How does a small protein grip a surface where greasy side chains lie right beside acidic ones? Covering the first sheds water favorably, while covering the second is costly unless new polar partners replace that water. This is the problem posed by a largely helical site on the acyl carrier protein/NADH dehydrogenase (ubiquinone) 1 alpha/beta subcomplex 1 from Spirosomataceae.

The target sequence, possibly one domain of the protein: MKFNTSTLTQFLSRNFYINPRLISPQKRFYADLGMNSLEFLEVVVYLENTYGITLPDNEIDKVQTIRQLSELIEANLIAVEA

The starting design, a 78-residue minibinder: SQLDQEAALKAEMQAIFKRMRELLTQIVGGQAALAANGPDGEIIASIERKKKELNALAREYDATREERLRKVAARLAQ

Computed backbone of the complex, before any changes:
């Protein structure tokens, strides 16, 4: 049940074969990591299923960077555990 | 106006992404059903149809995103 930015970094590196040195909190999924929309969506759905959460569509629309997604996941995990 | 066109493209992107998410959720659900209950030809065919639609929508989203980015860049260069 633990989640943090390191967890997301490890997932991206393993599943999308991105050099981990290129992965940092300020990197943007599309512009910096070169992901397409399907790849980004796969990350979102994987994390929702793994942690048993549902991220709101309007919040997902605002996500551009790794930090932003990490913060959204953390916020939704806190709400579920409370 | 340029800003209206950019906003329309963004709204189109949001609608496409929402449909893509619905499709992927349904695909994952179908795959889980196959894992739990064994092969089912109807579920397999449904998953394949949804994958085709999902891939087409992803191409449309990415193209619309690139078009919006081109319009933004052109406006900022003025």

Every structure and outcome here is a computational prediction, not a laboratory measurement.

Trial 1 makes the edit R21->F in the binder's first helix. The arginine lies against target L41 and D57, forms salt bridges with E48 and D57, and hydrogen-bonds to the L55 backbone. The variant is a poorer predicted binder than the start. Phenylalanine touches target L41, V45, E48, D57 and I60, but the broader packing apparently cannot replace the polar bonds.

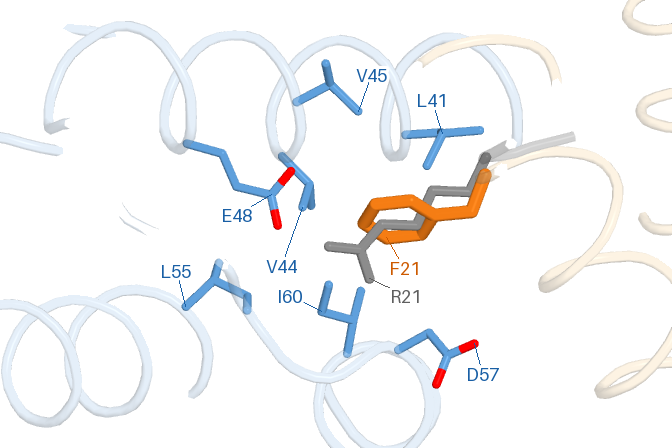
R21->F, with the old side chain gray, the new one orange, and target residues including L41, E48 and D57 blue. Dashes in these pictures mark polar contacts in a single prediction; the description keeps to bonds found in a majority of the models.

Trial 2 is A58->S in the second helix, where alanine only grazes target S37 and L38. It scores above the start and is carried forward. S58 hydrogen-bonds to target S37 through both backbone and side chain, bonds to the L38 backbone, and rests against L38. A small hydroxyl seems well suited to the exposed polar groups where this target helix begins.

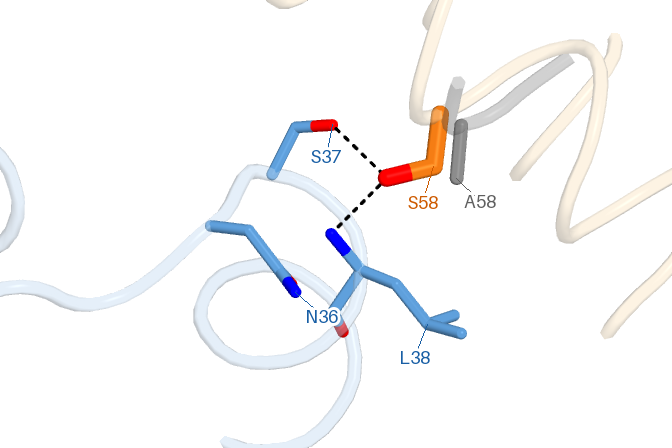
A58->S beside target N36, S37 and L38.

Trial 3, R21->V, replaces the arginine that reaches target L41, E48, L55 and D57. The result is a large predicted loss. Valine hardly reaches target L41 and D57, and binder K10 loses its salt bridge to target D61. The side chain is probably both too short and too nonpolar to serve the acids.

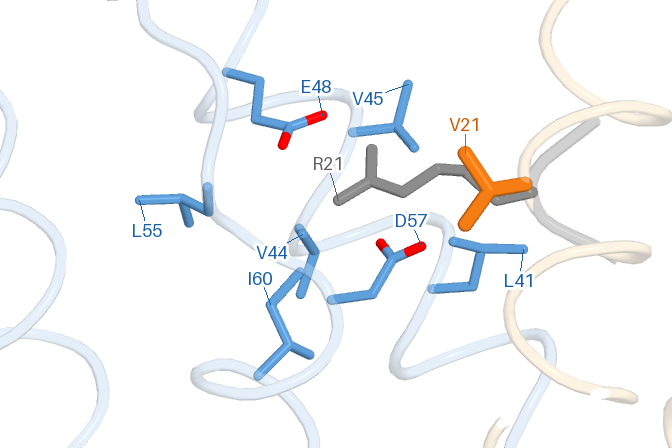
R21->V among target L41, E48, L55 and D57.

Trial 4 makes F17->W in the first helix, where phenylalanine sits against target F40, L41 and I60. The edit is predicted to stabilize the complex and is kept. Tryptophan retains those partners and adds packing and a hydrogen bond to target D57, although binder R21 lifts off target L41. The indole likely suits this border by offering a broad hydrophobic face with an NH donor at its edge.

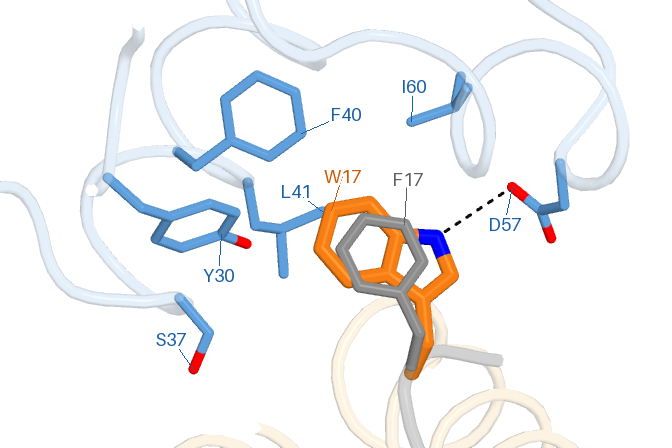
F17->W with target F40, L41, D57 and I60.

Trial 5, W17->H, exchanges the ring now touching target F40, L41, D57 and I60. It scores far below the best design so far. Histidine packs only against target L41 and hydrogen-bonds to D61, while binder M20, S58 and D62 each lose a contact with target S37. Binder R21 gains some packing, but the smaller, more polar ring probably leaves too much hydrophobic surface uncovered.

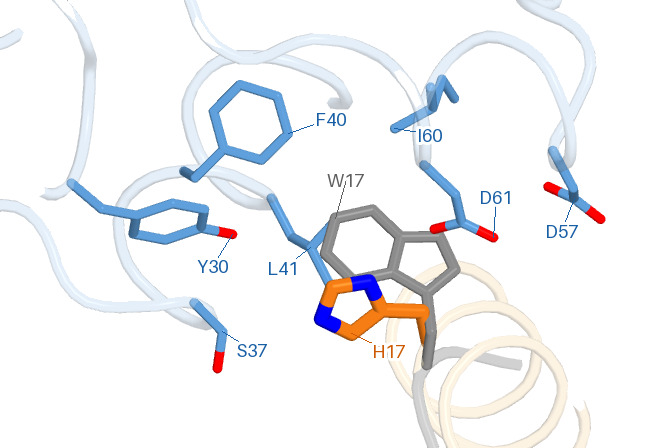
W17->H with target F40, L41, I60 and D61.

In trial 6, S58->D replaces the serine bonded to target S37 and L38. The variant underperforms badly in silico. Aspartate keeps the packing against target L38 but none of the hydrogen bonds, and binder M20 and D62 also lose contacts with target S37. A larger, charged group that cannot donate a hydrogen bond seems to disturb this close fit.

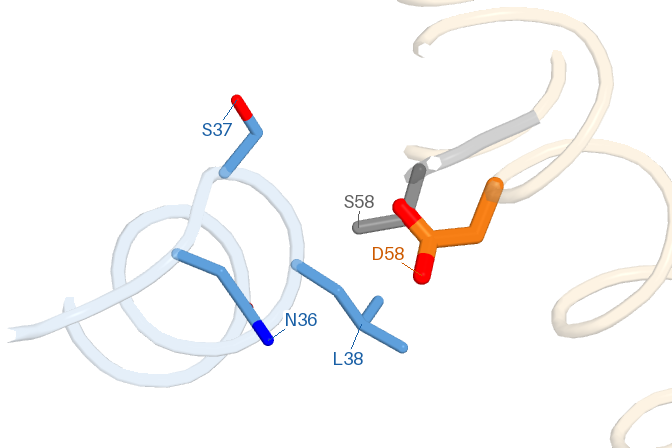
S58->D beside target N36, S37 and L38.

Trial 7 is D62->E, one turn along the second helix, where aspartate touches target N36 and hydrogen-bonds to the backbone and side chain of S37. This is a much poorer predicted binder. Glutamate keeps both bonds but leaves target N36, while binder R21 regains target L41. The extra methylene may strain the geometry, though such modest contact changes do not fully explain the drop.

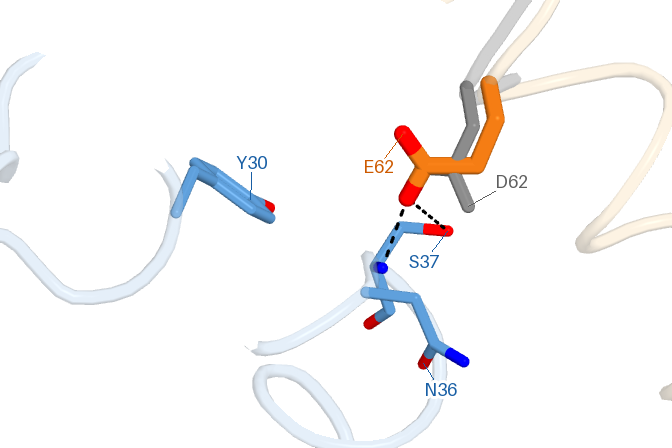
D62->E near target Y30, N36 and S37.

Trial 8 repeats R21->V, now alongside binder W17, with the arginine bonded to target E48, D57 and the L55 backbone. It scores below the best design so far. Valine merely brushes target L41, and binder W17 loses its bond to target D57. New contacts, including binder W17 with target V44 and binder R68 with target D61, may explain why the loss is milder than before.

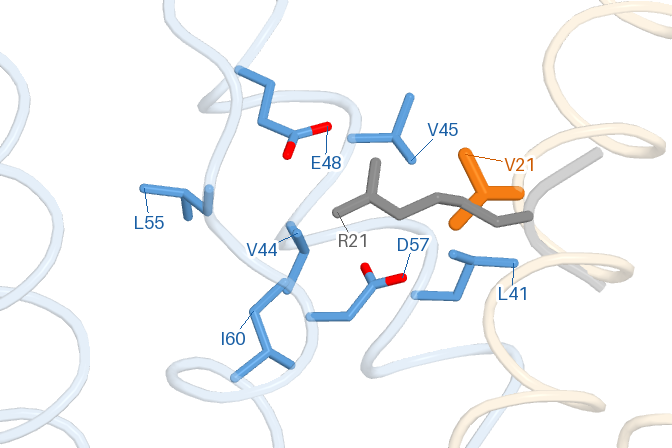
R21->V amid target L41, V44, E48 and D57.

Trial 9, Q26->E, alters a first-helix residue with no lasting target contact. Predicted binding is essentially unchanged, and Q26 stays. Glutamate finds no partner either, so its charge is presumably too remote to matter.

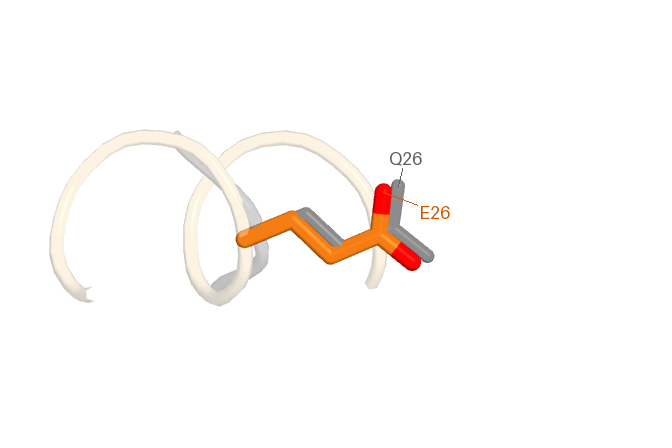
Q26->E, with no target residue near enough to draw.

Trial 10 makes K10->R in the first helix, where lysine lies against target D61 and forms a salt bridge with it. The two designs score about level, so K10 remains. Arginine preserves the bridge, suggesting that either positive side chain serves.

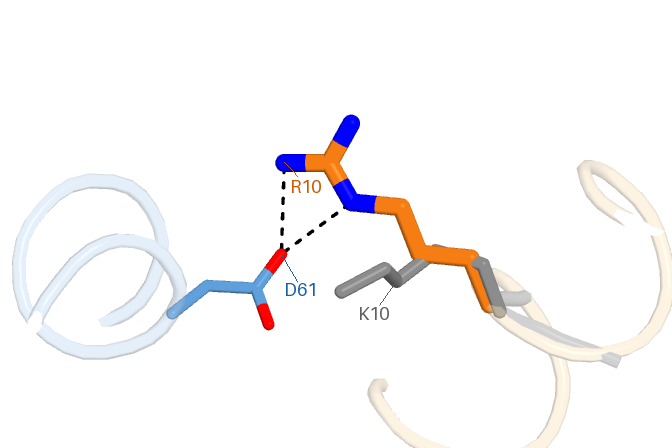
K10->R opposite target D61.

Trial 11, S58->K, again replaces the serine that hydrogen-bonds to target S37 and L38. The edit is predicted to destabilize the complex. Lysine lies along target N36 and L38 without those bonds. Since both charges fare worse than serine, as does alanine, the position appears to need a small hydrogen-bonding group.

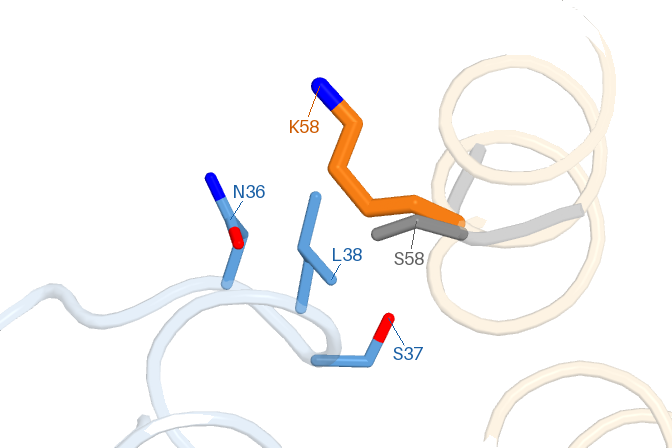
S58->K beside target N36, S37 and L38.

Trial 12 is R21->H, exchanging the arginine that pairs with target E48 and D57 and bonds to the L55 backbone. It outperforms the best design so far in silico and is carried forward. Histidine hydrogen-bonds to both acids and packs against target L41 and D57, though binder M20 loses touch with target L38. A compact polar ring may win by serving the acids and the hydrophobic patch together.

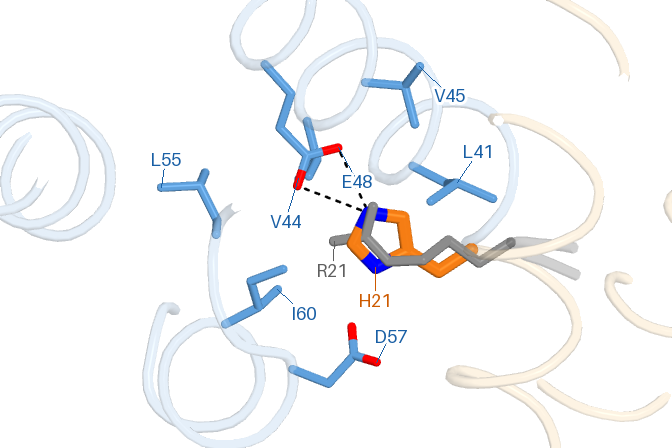
R21->H among target L41, E48, L55 and D57.

Trial 13, D4->E, falls early in the first helix, where aspartate has no steady target partner. There is neither a predicted gain nor a loss, and D4 is retained. Glutamate also stays clear of the target, which probably accounts for the tie.

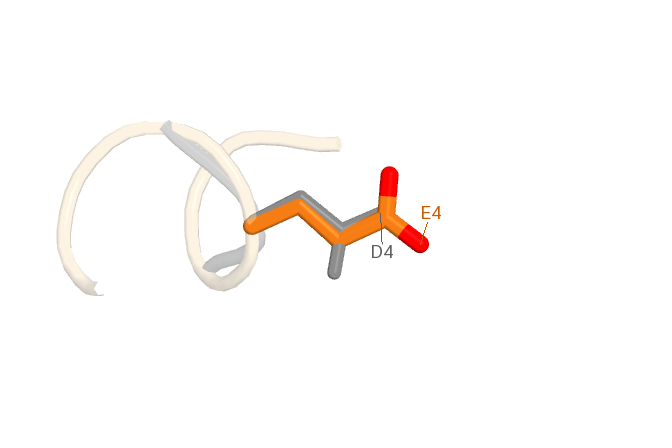
D4->E, with no target residue close enough to show.

In trial 14, Q14->N shortens a first-helix amide that hydrogen-bonds to target D61. The variant performs about the same in silico and is not adopted. Asparagine scarcely reaches target D61, so that bond alone seems to contribute little.

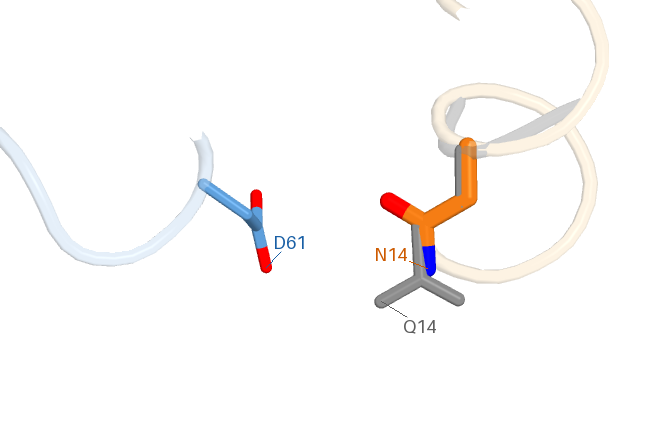
Q14->N opposite target D61.

Trial 15, E22->Q, neutralizes a first-helix residue that makes no persistent target contact. It scores on a par with the best design so far, which keeps E22. Glutamine likewise engages nothing on the target, suggesting that this charge is incidental.

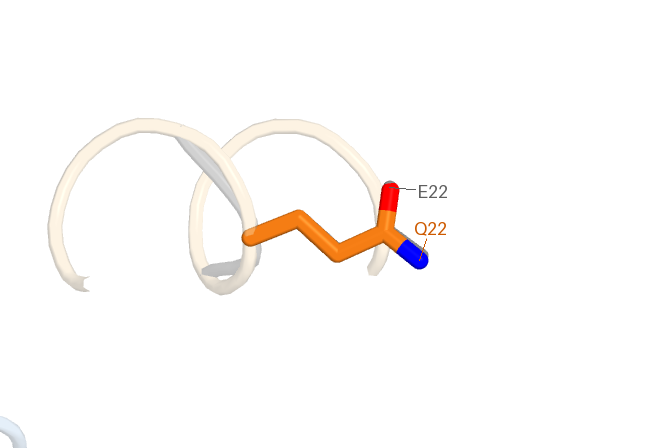
E22->Q, with no target residue within drawing range.

Trial 16 makes L54->K in the second helix, where leucine rests on target L38. A large predicted loss follows. Lysine still touches that residue, but binder K10 and Q14 release target D61, binder W17 trades target F40 for S37, and binder V28 meets target V45 and Y46. Placing a charge against a leucine plausibly shifts the whole binder.

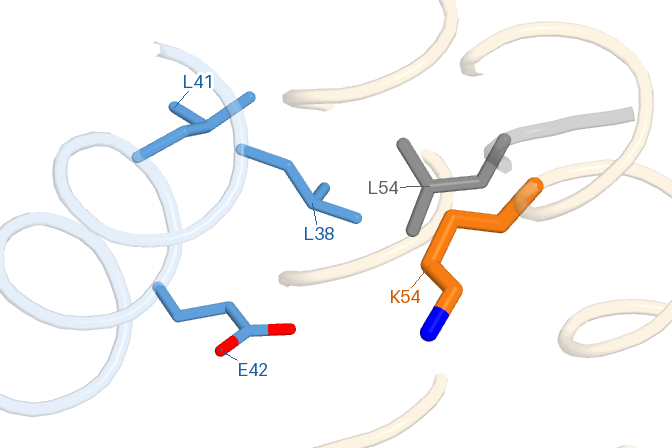
L54->K with target L38, L41 and E42.

Trial 17, M20->I, replaces a first-helix methionine spanning target S37 and L41. It is predicted to destabilize the complex greatly. Isoleucine holds only target L41, binder W17 loses its bond to target D57, and binder K10 and Q14 lose theirs to target D61. Binder V28 picks up target V45 and N49, suggesting that the shorter, branched side chain changes how the helix sits.

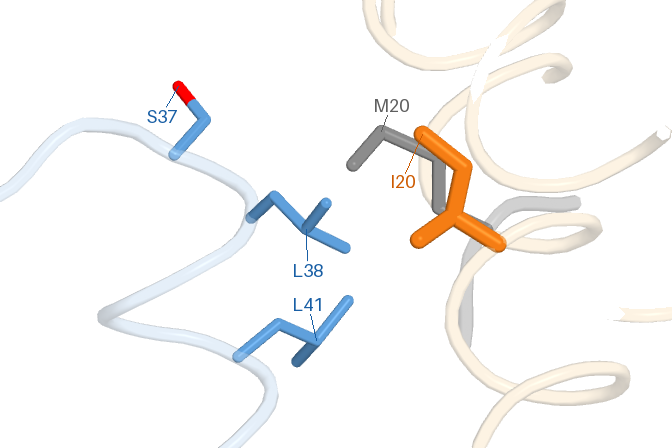
M20->I with target S37, L38 and L41.

Trial 18 is H21->K, where histidine packs against target L41 and D57 and hydrogen-bonds to E48 and D57. The variant underperforms in silico. Lysine touches target L41 and forms salt bridges with both acids, but no longer packs against D57. As with arginine, charge pairing on a flexible chain seems worth less than the fit of the ring.

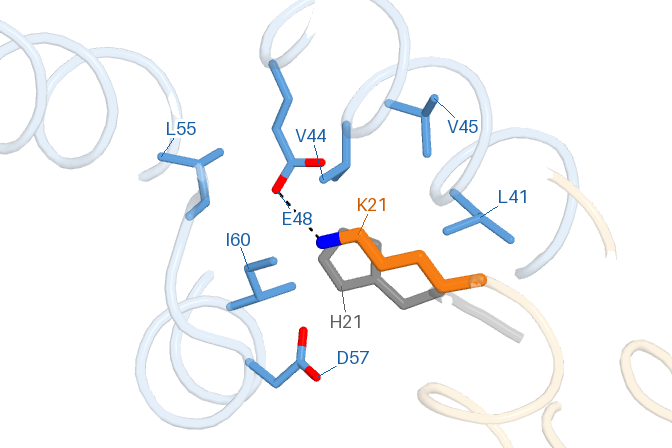
H21->K among target L41, E48 and D57.

Trial 19, Y61->H, changes a second-helix tyrosine that leans on target S37. It is a comparable predicted binder, and Y61 stays. Histidine keeps the packing and adds a hydrogen bond to target S37, while binder S58 loses its backbone bond to that residue, so the changes may cancel.

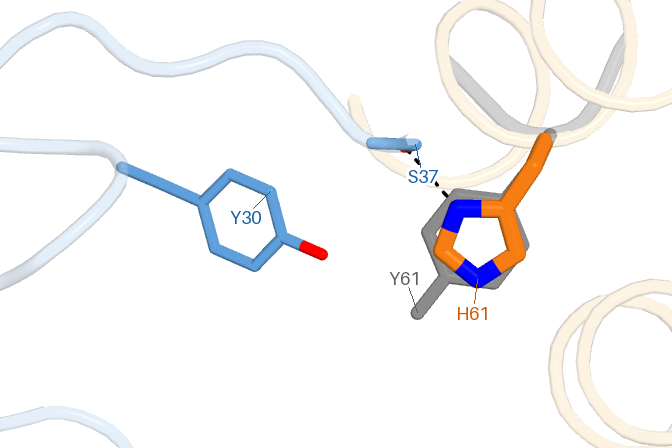
Y61->H near target Y30 and S37.

The best design overall carries F17->W/R21->H/A58->S. It is a far better predicted binder than the start, and its interface is modelled with confidence.

Its sequence: SQLDQEAALKAEMQAIWKRMHELLTQIVGGQAALAANGPDGEIIASIERKKKELNALSREYDATREERLRKVAARLAQ

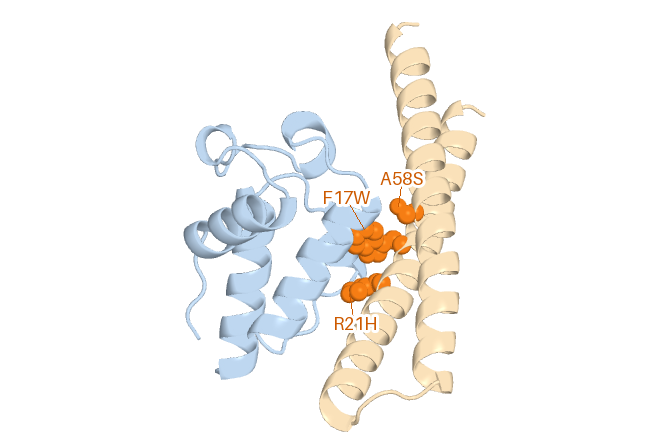
The whole final complex, with the target pale blue, the binder pale orange, and the side chains of F17->W/R21->H/A58->S as orange spheres.

The predictions favor a binder that covers the target's hydrophobic patch while hydrogen-bonding to the acids around it. On the first helix, that means a large aromatic with a donor at position 17, against target F40, L41, I60 and D57, and a compact polar ring at 21, between target E48 and D57. Flexible methionine is preferred to isoleucine at 20. On the second helix, they favor leucine at 54 against target L38, and short polar side chains, serine at 58 and aspartate at 62, around target S37. Binder L24 and R65 also contact the target but are untested, while positions 4, 10, 14, 22, 26 and 61 tolerate the conservative edits tried.

The predictions disfavor a small polar ring at binder position 17, purely nonpolar side chains at 21, lysine at 54, either charge at 58 and extra length at 62. Although the site is acidic, a positive charge appears to be no substitute for a side chain that fits.